The surface that this nanobody covers on DinB, a bacterial damage-inducible protein, is formed by several helices and an adjoining loop, with hydrophobic side chains lying among charged ones. All structures here are computed, and every effect on binding is inferred from how the modelled interface scores, with nothing measured.

The target sequence: MTTIENQIIETWFINHRTNLMLINSLTEEALNYTTSKRGGGTIGHQLAHIYNVRYWKLEKYDKSLIADLTTITAKDIKTISMLSDCHKVSAELIGKILGDGIKKNGEIKGFKRGVVPLLGYFISHEGHHRGNILLTLKNCGFKIPDELKYGIWEWNKI

The starting nanobody: QVQLQESGGGLVQAGGSLRLSCAASGSNFSIYTVGWYRQAPGKQRELVAHSTIVGRTEYADSVKGRFTISRDNAKNTVYLQMNSLKPEDTAVYYCNARRLRTFGGTLDYWGQGTQVTVSS

Here is the predicted structure of the unmutated complex.
């Protein structure tokens, strides 16, 4: 692969690792934090939603990719390690479909604008939720560790 | 279900080369991290090399520069090219296919193993 093609794949995995940094900084209790008075939209729900959106894109691309996977519902959310694992497996599969698209001159089944816009879609979507999660942590009095606060911006090191 | 069958083991002189093959049947090979492990008598099974589903490779320090893993997803086959073989490479070599599950744990499949013996 060319330098640009490698950068496309690396960009995806840098984004993914910022999510892992966030996930691994949480306590189990923090998974239930929310700004909603009714209790919906918890940090755990948002992390599961990031994974579920990846799952649905993979399903649309090729169902065989998710043969041994499932979406995550609210009642399934129990541990940090569970969320970390589903993020890891889905990240590898998204990396695969981006790589497949690069080999097909940027074409991706089920996303007509191609590889780079699909990458941008995932980064934008997941960044949206990451920002909301960080705000929820602040609003619930969680002290965000310095290695998370500064580290997620250090894209030359991630 | 994934079923794995290794081939290509045997006896070779030190400094020689050998190519192992592992054929998979049962399901889509492309969704697994695939690799090779080895176990010498009296030792623990150790990673030799693996190839992730995006095609990234990792090698044990003891084989870097001498061994090359490759995969052919269209043929559901993974290969291990072993060059500059040493007597300490003598072991049973196992093919492995592995992936994480949504709720933790791994799907983990092993071949039966193939003997590689490197004579001095």

Residues are numbered sequentially along each chain, without an antibody numbering scheme. Substitutions are always in the nanobody, and each step modifies the incumbent, the best design so far.

The first step puts arginine in place of Tyr32 in CDR1 and methionine in place of Arg56 in CDR2. The tyrosine grazes the target's Asp68, and Arg56 lies against its Phe13. The pair is predicted to weaken binding, so the starting design stays. The variant has no reliably modelled pose, and the blame cannot be divided.

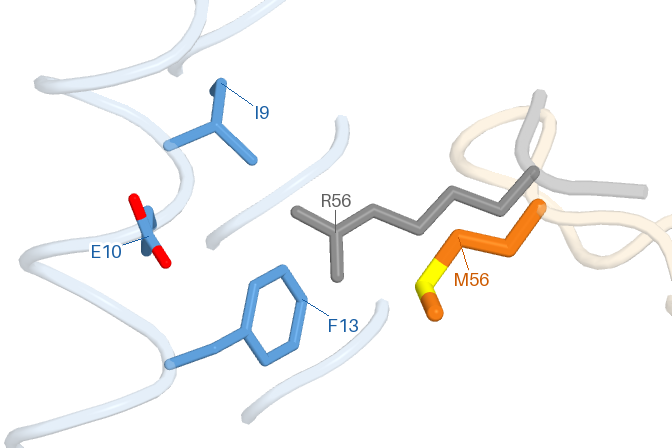
Methionine in place of Arg56 near the target's Ile9, Glu10 and Phe13, with the old side chain gray, the new one orange and target residues blue. These views use one predicted model apiece and draw its polar contacts as dashes; the text follows the consensus of the predictions, so the two can differ.

Next comes glycine in place of Thr102 in CDR3. The threonine packs against the target's Tyr51, Thr70 and Ile72, and hydrogen-bonds to Tyr51 and the Thr70 backbone. Predicted affinity is higher, and this design becomes the incumbent. Glycine only brushes the target's Leu69, Met82, Asp85, Cys86 and Val89, but the binder's Ile31 gains contact with Lys96 and its Phe103 with Ile72. Threonine branches at its beta carbon, close to the backbone, and removing that bulk may let the loop settle more comfortably.

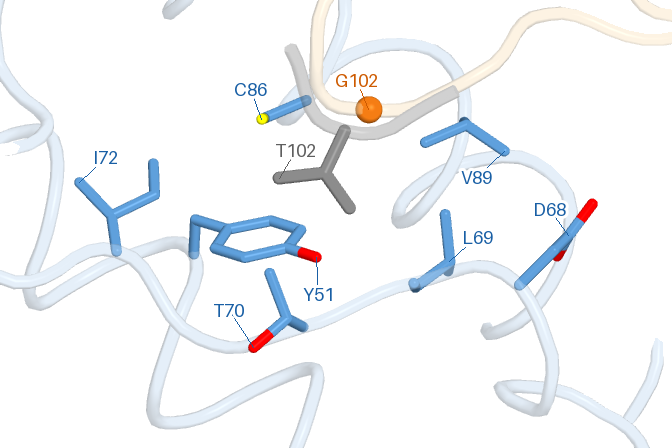
Glycine in place of Thr102, with the target's Tyr51, Leu69, Thr70 and Ile72.

The third step combines valine in place of Thr33, aspartate in place of Val54 and methionine in place of Gly102. Thr33 has no lasting contact, Val54 rests on the target's Phe13 and Gly95, and Gly102 touches its surroundings lightly. The result is a far better predicted binder, and all three substitutions are carried forward.

Met102 packs among the target's Tyr51, Leu69, Thr70, Ile72 and Cys86, and forms a backbone-to-backbone hydrogen bond with Cys86. A long, flexible, nonpolar side chain plausibly suits this largely hydrophobic pocket. Asp54 lies on the target's Ile9 and Gly95, while Val33 makes no steady contact. Elsewhere, the binder's Arg56 packs on Ile9 as well as Phe13, its Leu100 reaches Glu92, and its Phe103 leaves Thr70, Ile72 and Asp76. This step alone cannot apportion the credit.

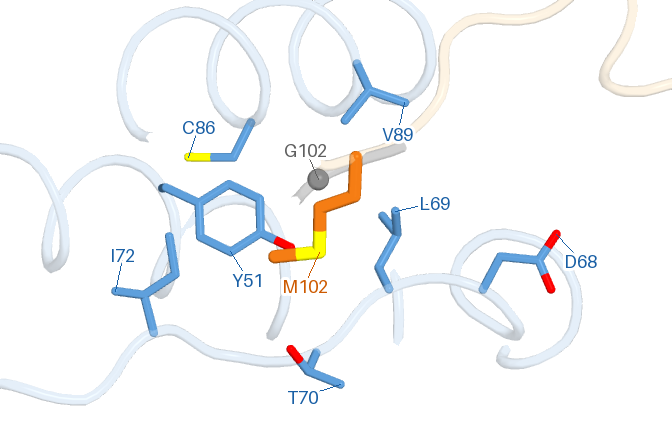
Methionine in place of Gly102, with the target's Tyr51, Leu69, Thr70, Ile72 and Cys86.

Arginine in place of Thr52 in CDR2 is then paired with asparagine in place of Arg98 in CDR3. Neither old residue touches the target consistently. The new design is superior by the score and takes over. Arg52 forms a salt bridge with the target's Glu92, which loses its contact with the binder's Leu100, and Asn98 stays clear. The new charge pair is the likelier cause, though it is not tested alone.

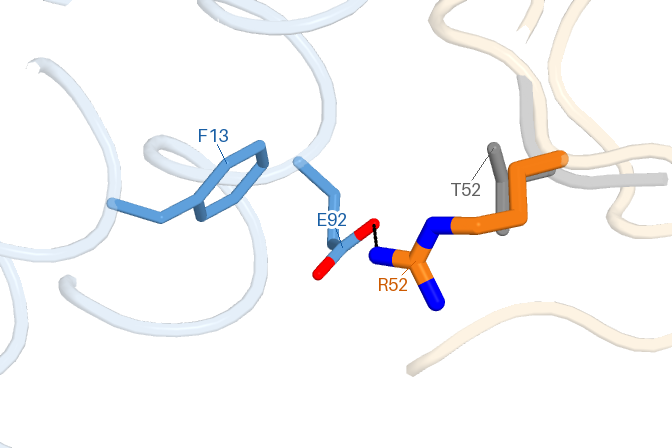
Arginine in place of Thr52, with the target's Phe13 and Glu92.

The fifth step brings phenylalanine in place of Asn28, glutamine in place of Ser30 and isoleucine in place of Asp54. The two CDR1 residues skim the target's Ser64 and Lys96, respectively, and Asp54 sits on Ile9 and Gly95. Predicted affinity is much lower, and the incumbent stands. Without a trustworthy pose, there are no contacts to explain the loss.

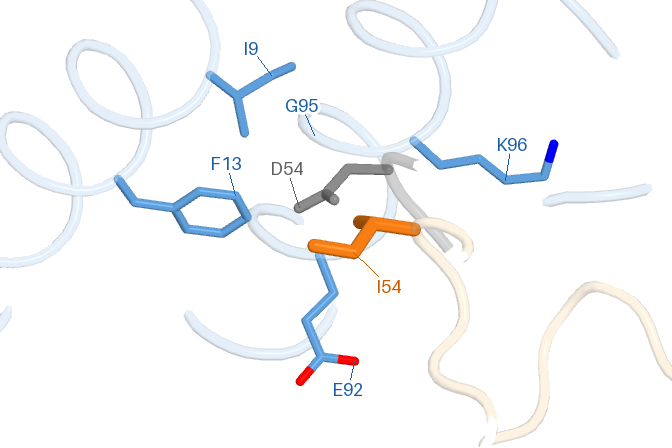
Isoleucine in place of Asp54, with the target's Ile9, Phe13 and Gly95.

Lysine in place of Arg56 follows, together with threonine in place of Gly104. In the incumbent, Arg56 packs against the target's Met1, Ile9 and Phe13 and forms a salt bridge with Glu10, while the Gly104 backbone hydrogen-bonds to Asp85. These substitutions are predicted to weaken binding greatly and are discarded. Lys56 merely grazes the target's Met1 and Asn6, Thr104 only brushes Asp85, and the bridge from the binder's Arg52 to Glu92 disappears. Lysine keeps the charge but lacks arginine's flat guanidinium group, and threonine restricts the backbone more than glycine does. Either could be responsible.

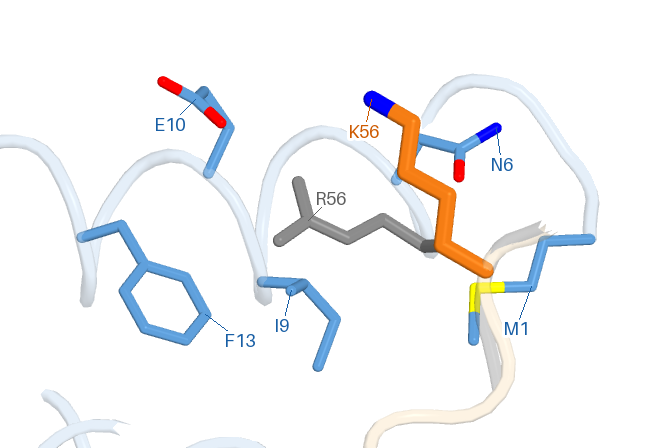
Lysine in place of Arg56, with the target's Met1, Asn6, Ile9, Glu10 and Phe13.

The seventh step places aspartate in place of Asn28, which skims the target's Ser64, and isoleucine in place of Met102, which occupies the pocket between Tyr51 and Cys86. This variant is a much poorer predicted binder and is set aside. Its placement on the target is too uncertain to interpret.

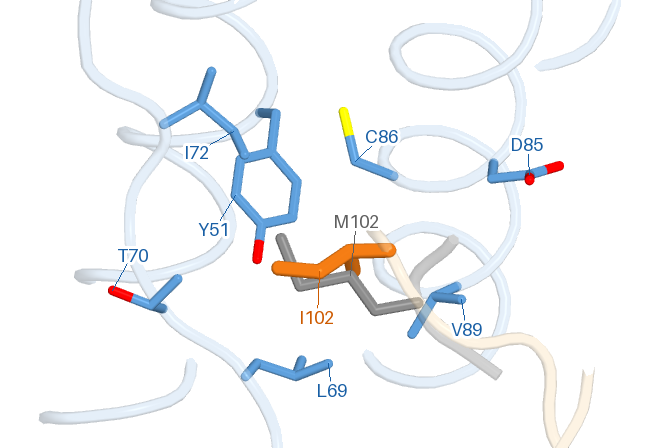
Isoleucine in place of Met102, with the target's Tyr51, Leu69, Ile72 and Cys86.

Isoleucine in place of Met102 is then tried alone, again altering the residue in that pocket. It is far inferior by the score, so methionine stays. Ile102 retains only the target's Leu69 and Cys86, without the backbone hydrogen bond, and the binder's Leu100 loses Val89. Hydrophobicity is evidently not enough. Isoleucine is beta-branched like the original threonine, which suggests that the pocket favors a side chain that is slim at its base and reaches farther.

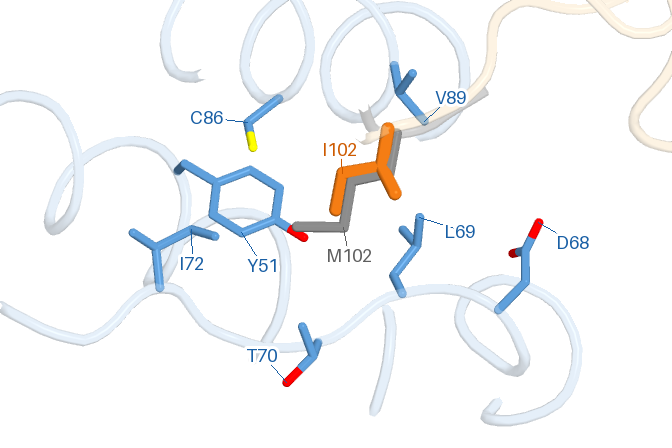
Isoleucine in place of Met102, with the target's Tyr51, Leu69, Thr70, Cys86 and Val89.

The ninth step tries arginine in place of Gly55, a CDR2 residue in faint contact with the target's Met1. Predicted affinity is essentially unchanged, and the incumbent remains. Arg55 forms a salt bridge with the target's Asp100 but also lies against its Lys103, so attraction and repulsion may cancel.

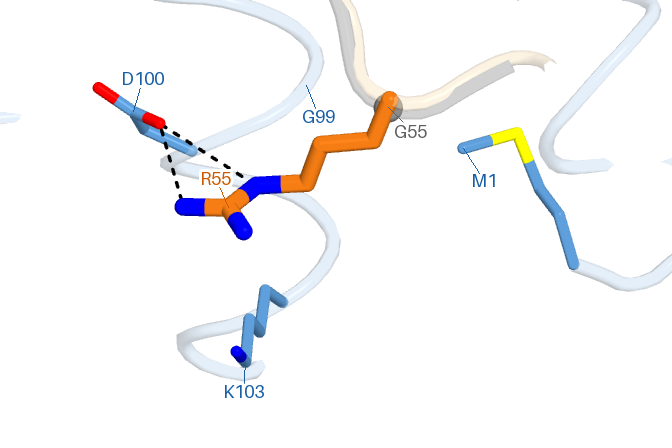
Arginine in place of Gly55, with the target's Met1, Asp100 and Lys103.

Valine in place of Ser30, valine in place of Arg99 and asparagine in place of Gly104 then arrive together. Ser30 brushes the target's Lys96, Arg99 forms a salt bridge with Asp68, and Gly104 makes its backbone bond to Asp85. The combination is predicted to weaken binding sharply and is dropped. No dependable pose emerges. Valine cannot make the salt bridge, but that is only one possible cause.

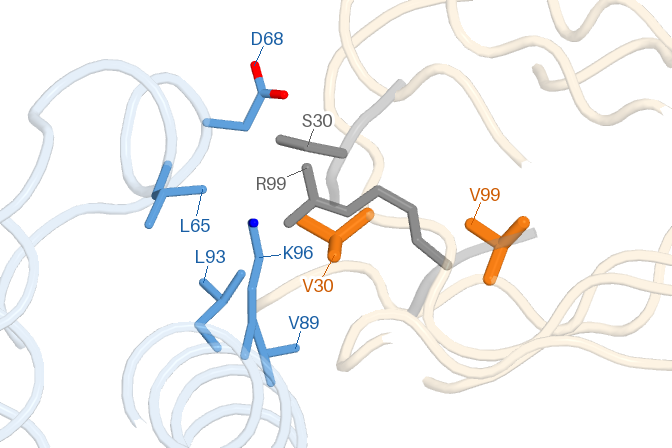
Valine in place of both Arg99 and Ser30, with the target's Leu65, Asp68 and Lys96.

The eleventh step puts lysine in place of Arg99, the partner of the target's Asp68. The two designs are about level by the score, and arginine is retained. Lys99 makes the same salt bridge, suggesting that either positive side chain serves here.

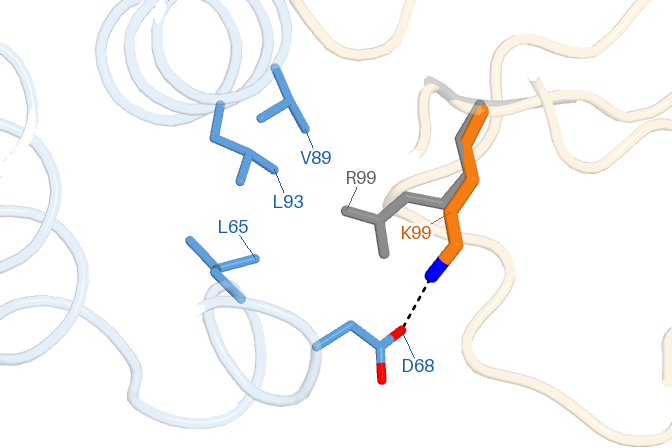
Lysine in place of Arg99, with the target's Leu65 and Asp68.

Glycine in place of Asp54 is next combined with tyrosine in place of Phe103. The aspartate contacts the target's Ile9 and Gly95, and the phenylalanine rests on Met82. A far poorer predicted binder results, leaving the incumbent as it is. The complex cannot be modelled with confidence, and neither substitution can be singled out.

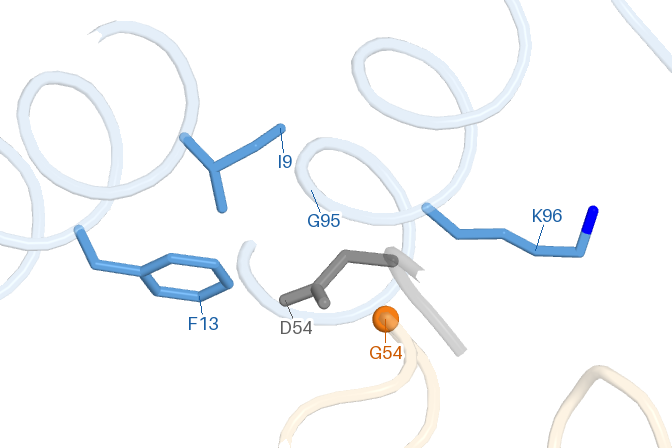
Glycine in place of Asp54, with the target's Ile9, Phe13 and Gly95.

Valine in place of Asp54, on its own, restores the starting residue at the spot beside the target's Ile9 and Gly95. Predicted affinity is much lower, and aspartate is kept. Val54 touches both residues and adds Phe13, but the binder's Arg56 loses its packing on Met1, Ile9 and Phe13. Valine may compete for that surface, whereas aspartate may help hold the arginine in position. A residue can thus gain contacts at a greater cost to its neighbor.

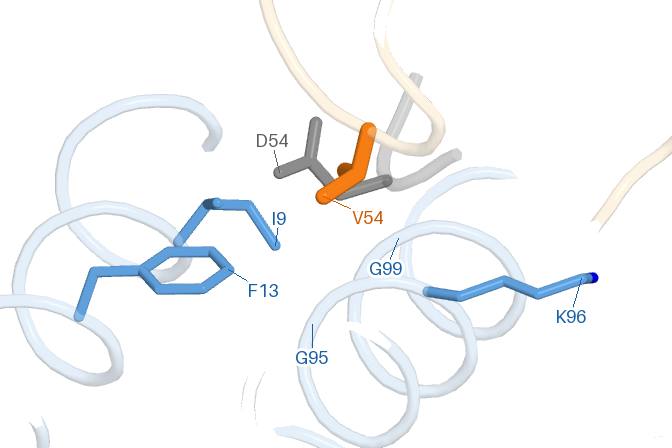
Valine in place of Asp54, with the target's Ile9, Phe13 and Gly95.

The fourteenth step introduces methionine in place of Phe103, which packs against the target's Met82. The variant is inferior by the score and is not adopted. Met103 still reaches Met82, but the binder's Met102 loses its backbone bond to Cys86. The rigid ring may help brace this turn of CDR3.

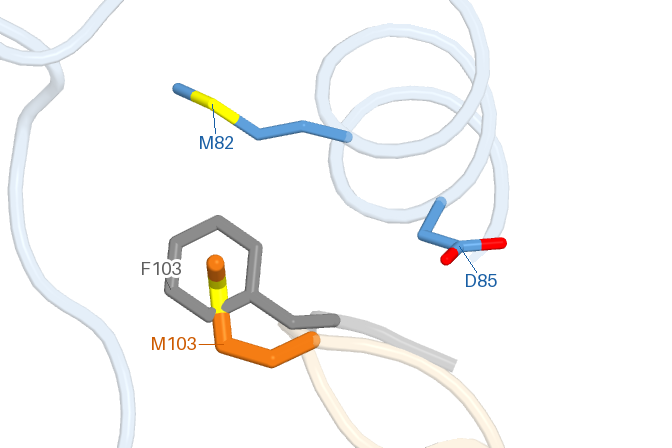
Methionine in place of Phe103, with the target's Met82 and Asp85.

Phenylalanine in place of Leu100 alters a CDR3 residue lying on the target's Lys88 and Val89. It is predicted to leave binding much the same, so leucine stays. Phe100 keeps both contacts and adds Glu92, while the binder's Met102 loses its packing on Ile72 and Cys86. The gain and the loss appear to balance.

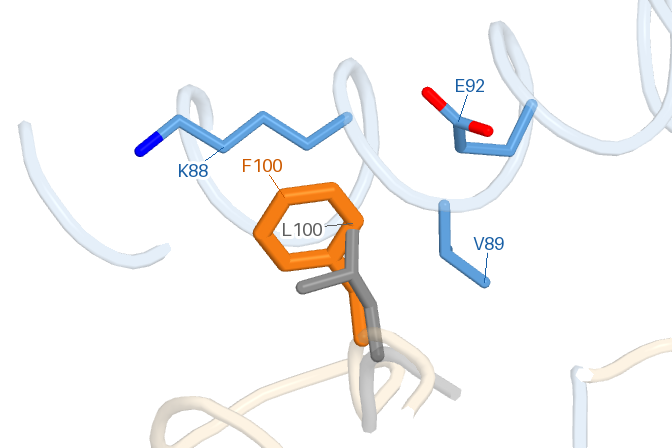
Phenylalanine in place of Leu100, with the target's Lys88, Val89 and Glu92.

The best design overall is the one reached in the fourth step, carrying Val33, Arg52, Asp54, Asn98 and Met102. It is a far better predicted binder than the starting nanobody, and its interface is modelled with confidence.

Its sequence: QVQLQESGGGLVQAGGSLRLSCAASGSNFSIYVVGWYRQAPGKQRELVAHSRIDGRTEYADSVKGRFTISRDNAKNTVYLQMNSLKPEDTAVYYCNANRLRMFGGTLDYWGQGTQVTVSS

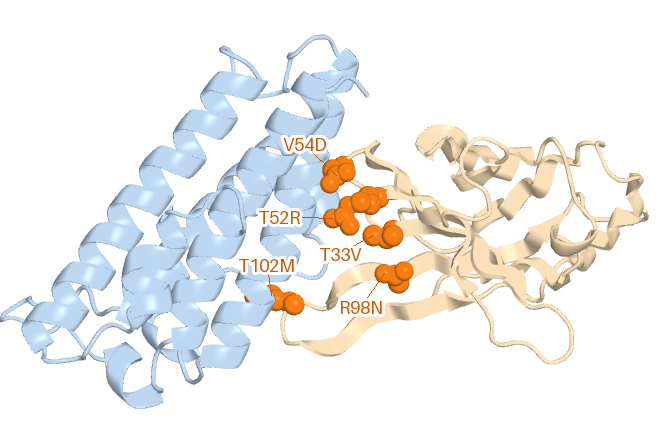
The final complex, with the target pale blue, the binder pale orange and side chains that differ from the start as orange spheres.

On this target, the predictions favor a CDR3 that puts a long, unbranched hydrophobic side chain, methionine at binder position 102, into the pocket of Tyr51, Leu69, Thr70, Ile72 and Cys86. Around it they favor phenylalanine at 103 against the target's Met82, leucine or phenylalanine at 100 over Lys88 and Val89, and arginine or lysine at 99 facing Asp68. In CDR2, the favored arrangement has arginine at 52 paired with the target's Glu92, and aspartate at 54 beside an arginine at 56 that spans Ile9, Glu10 and Phe13. The binder's Ile31 and Ile53, never varied, cover the target's Leu93 and Lys96.

The predictions argue against beta-branched residues at 102, valine at 54 and methionine at 103, and they show no benefit from arginine at 55. Arg56 and Gly104 also seem best preserved, although their replacements are seen only in combination with other substitutions.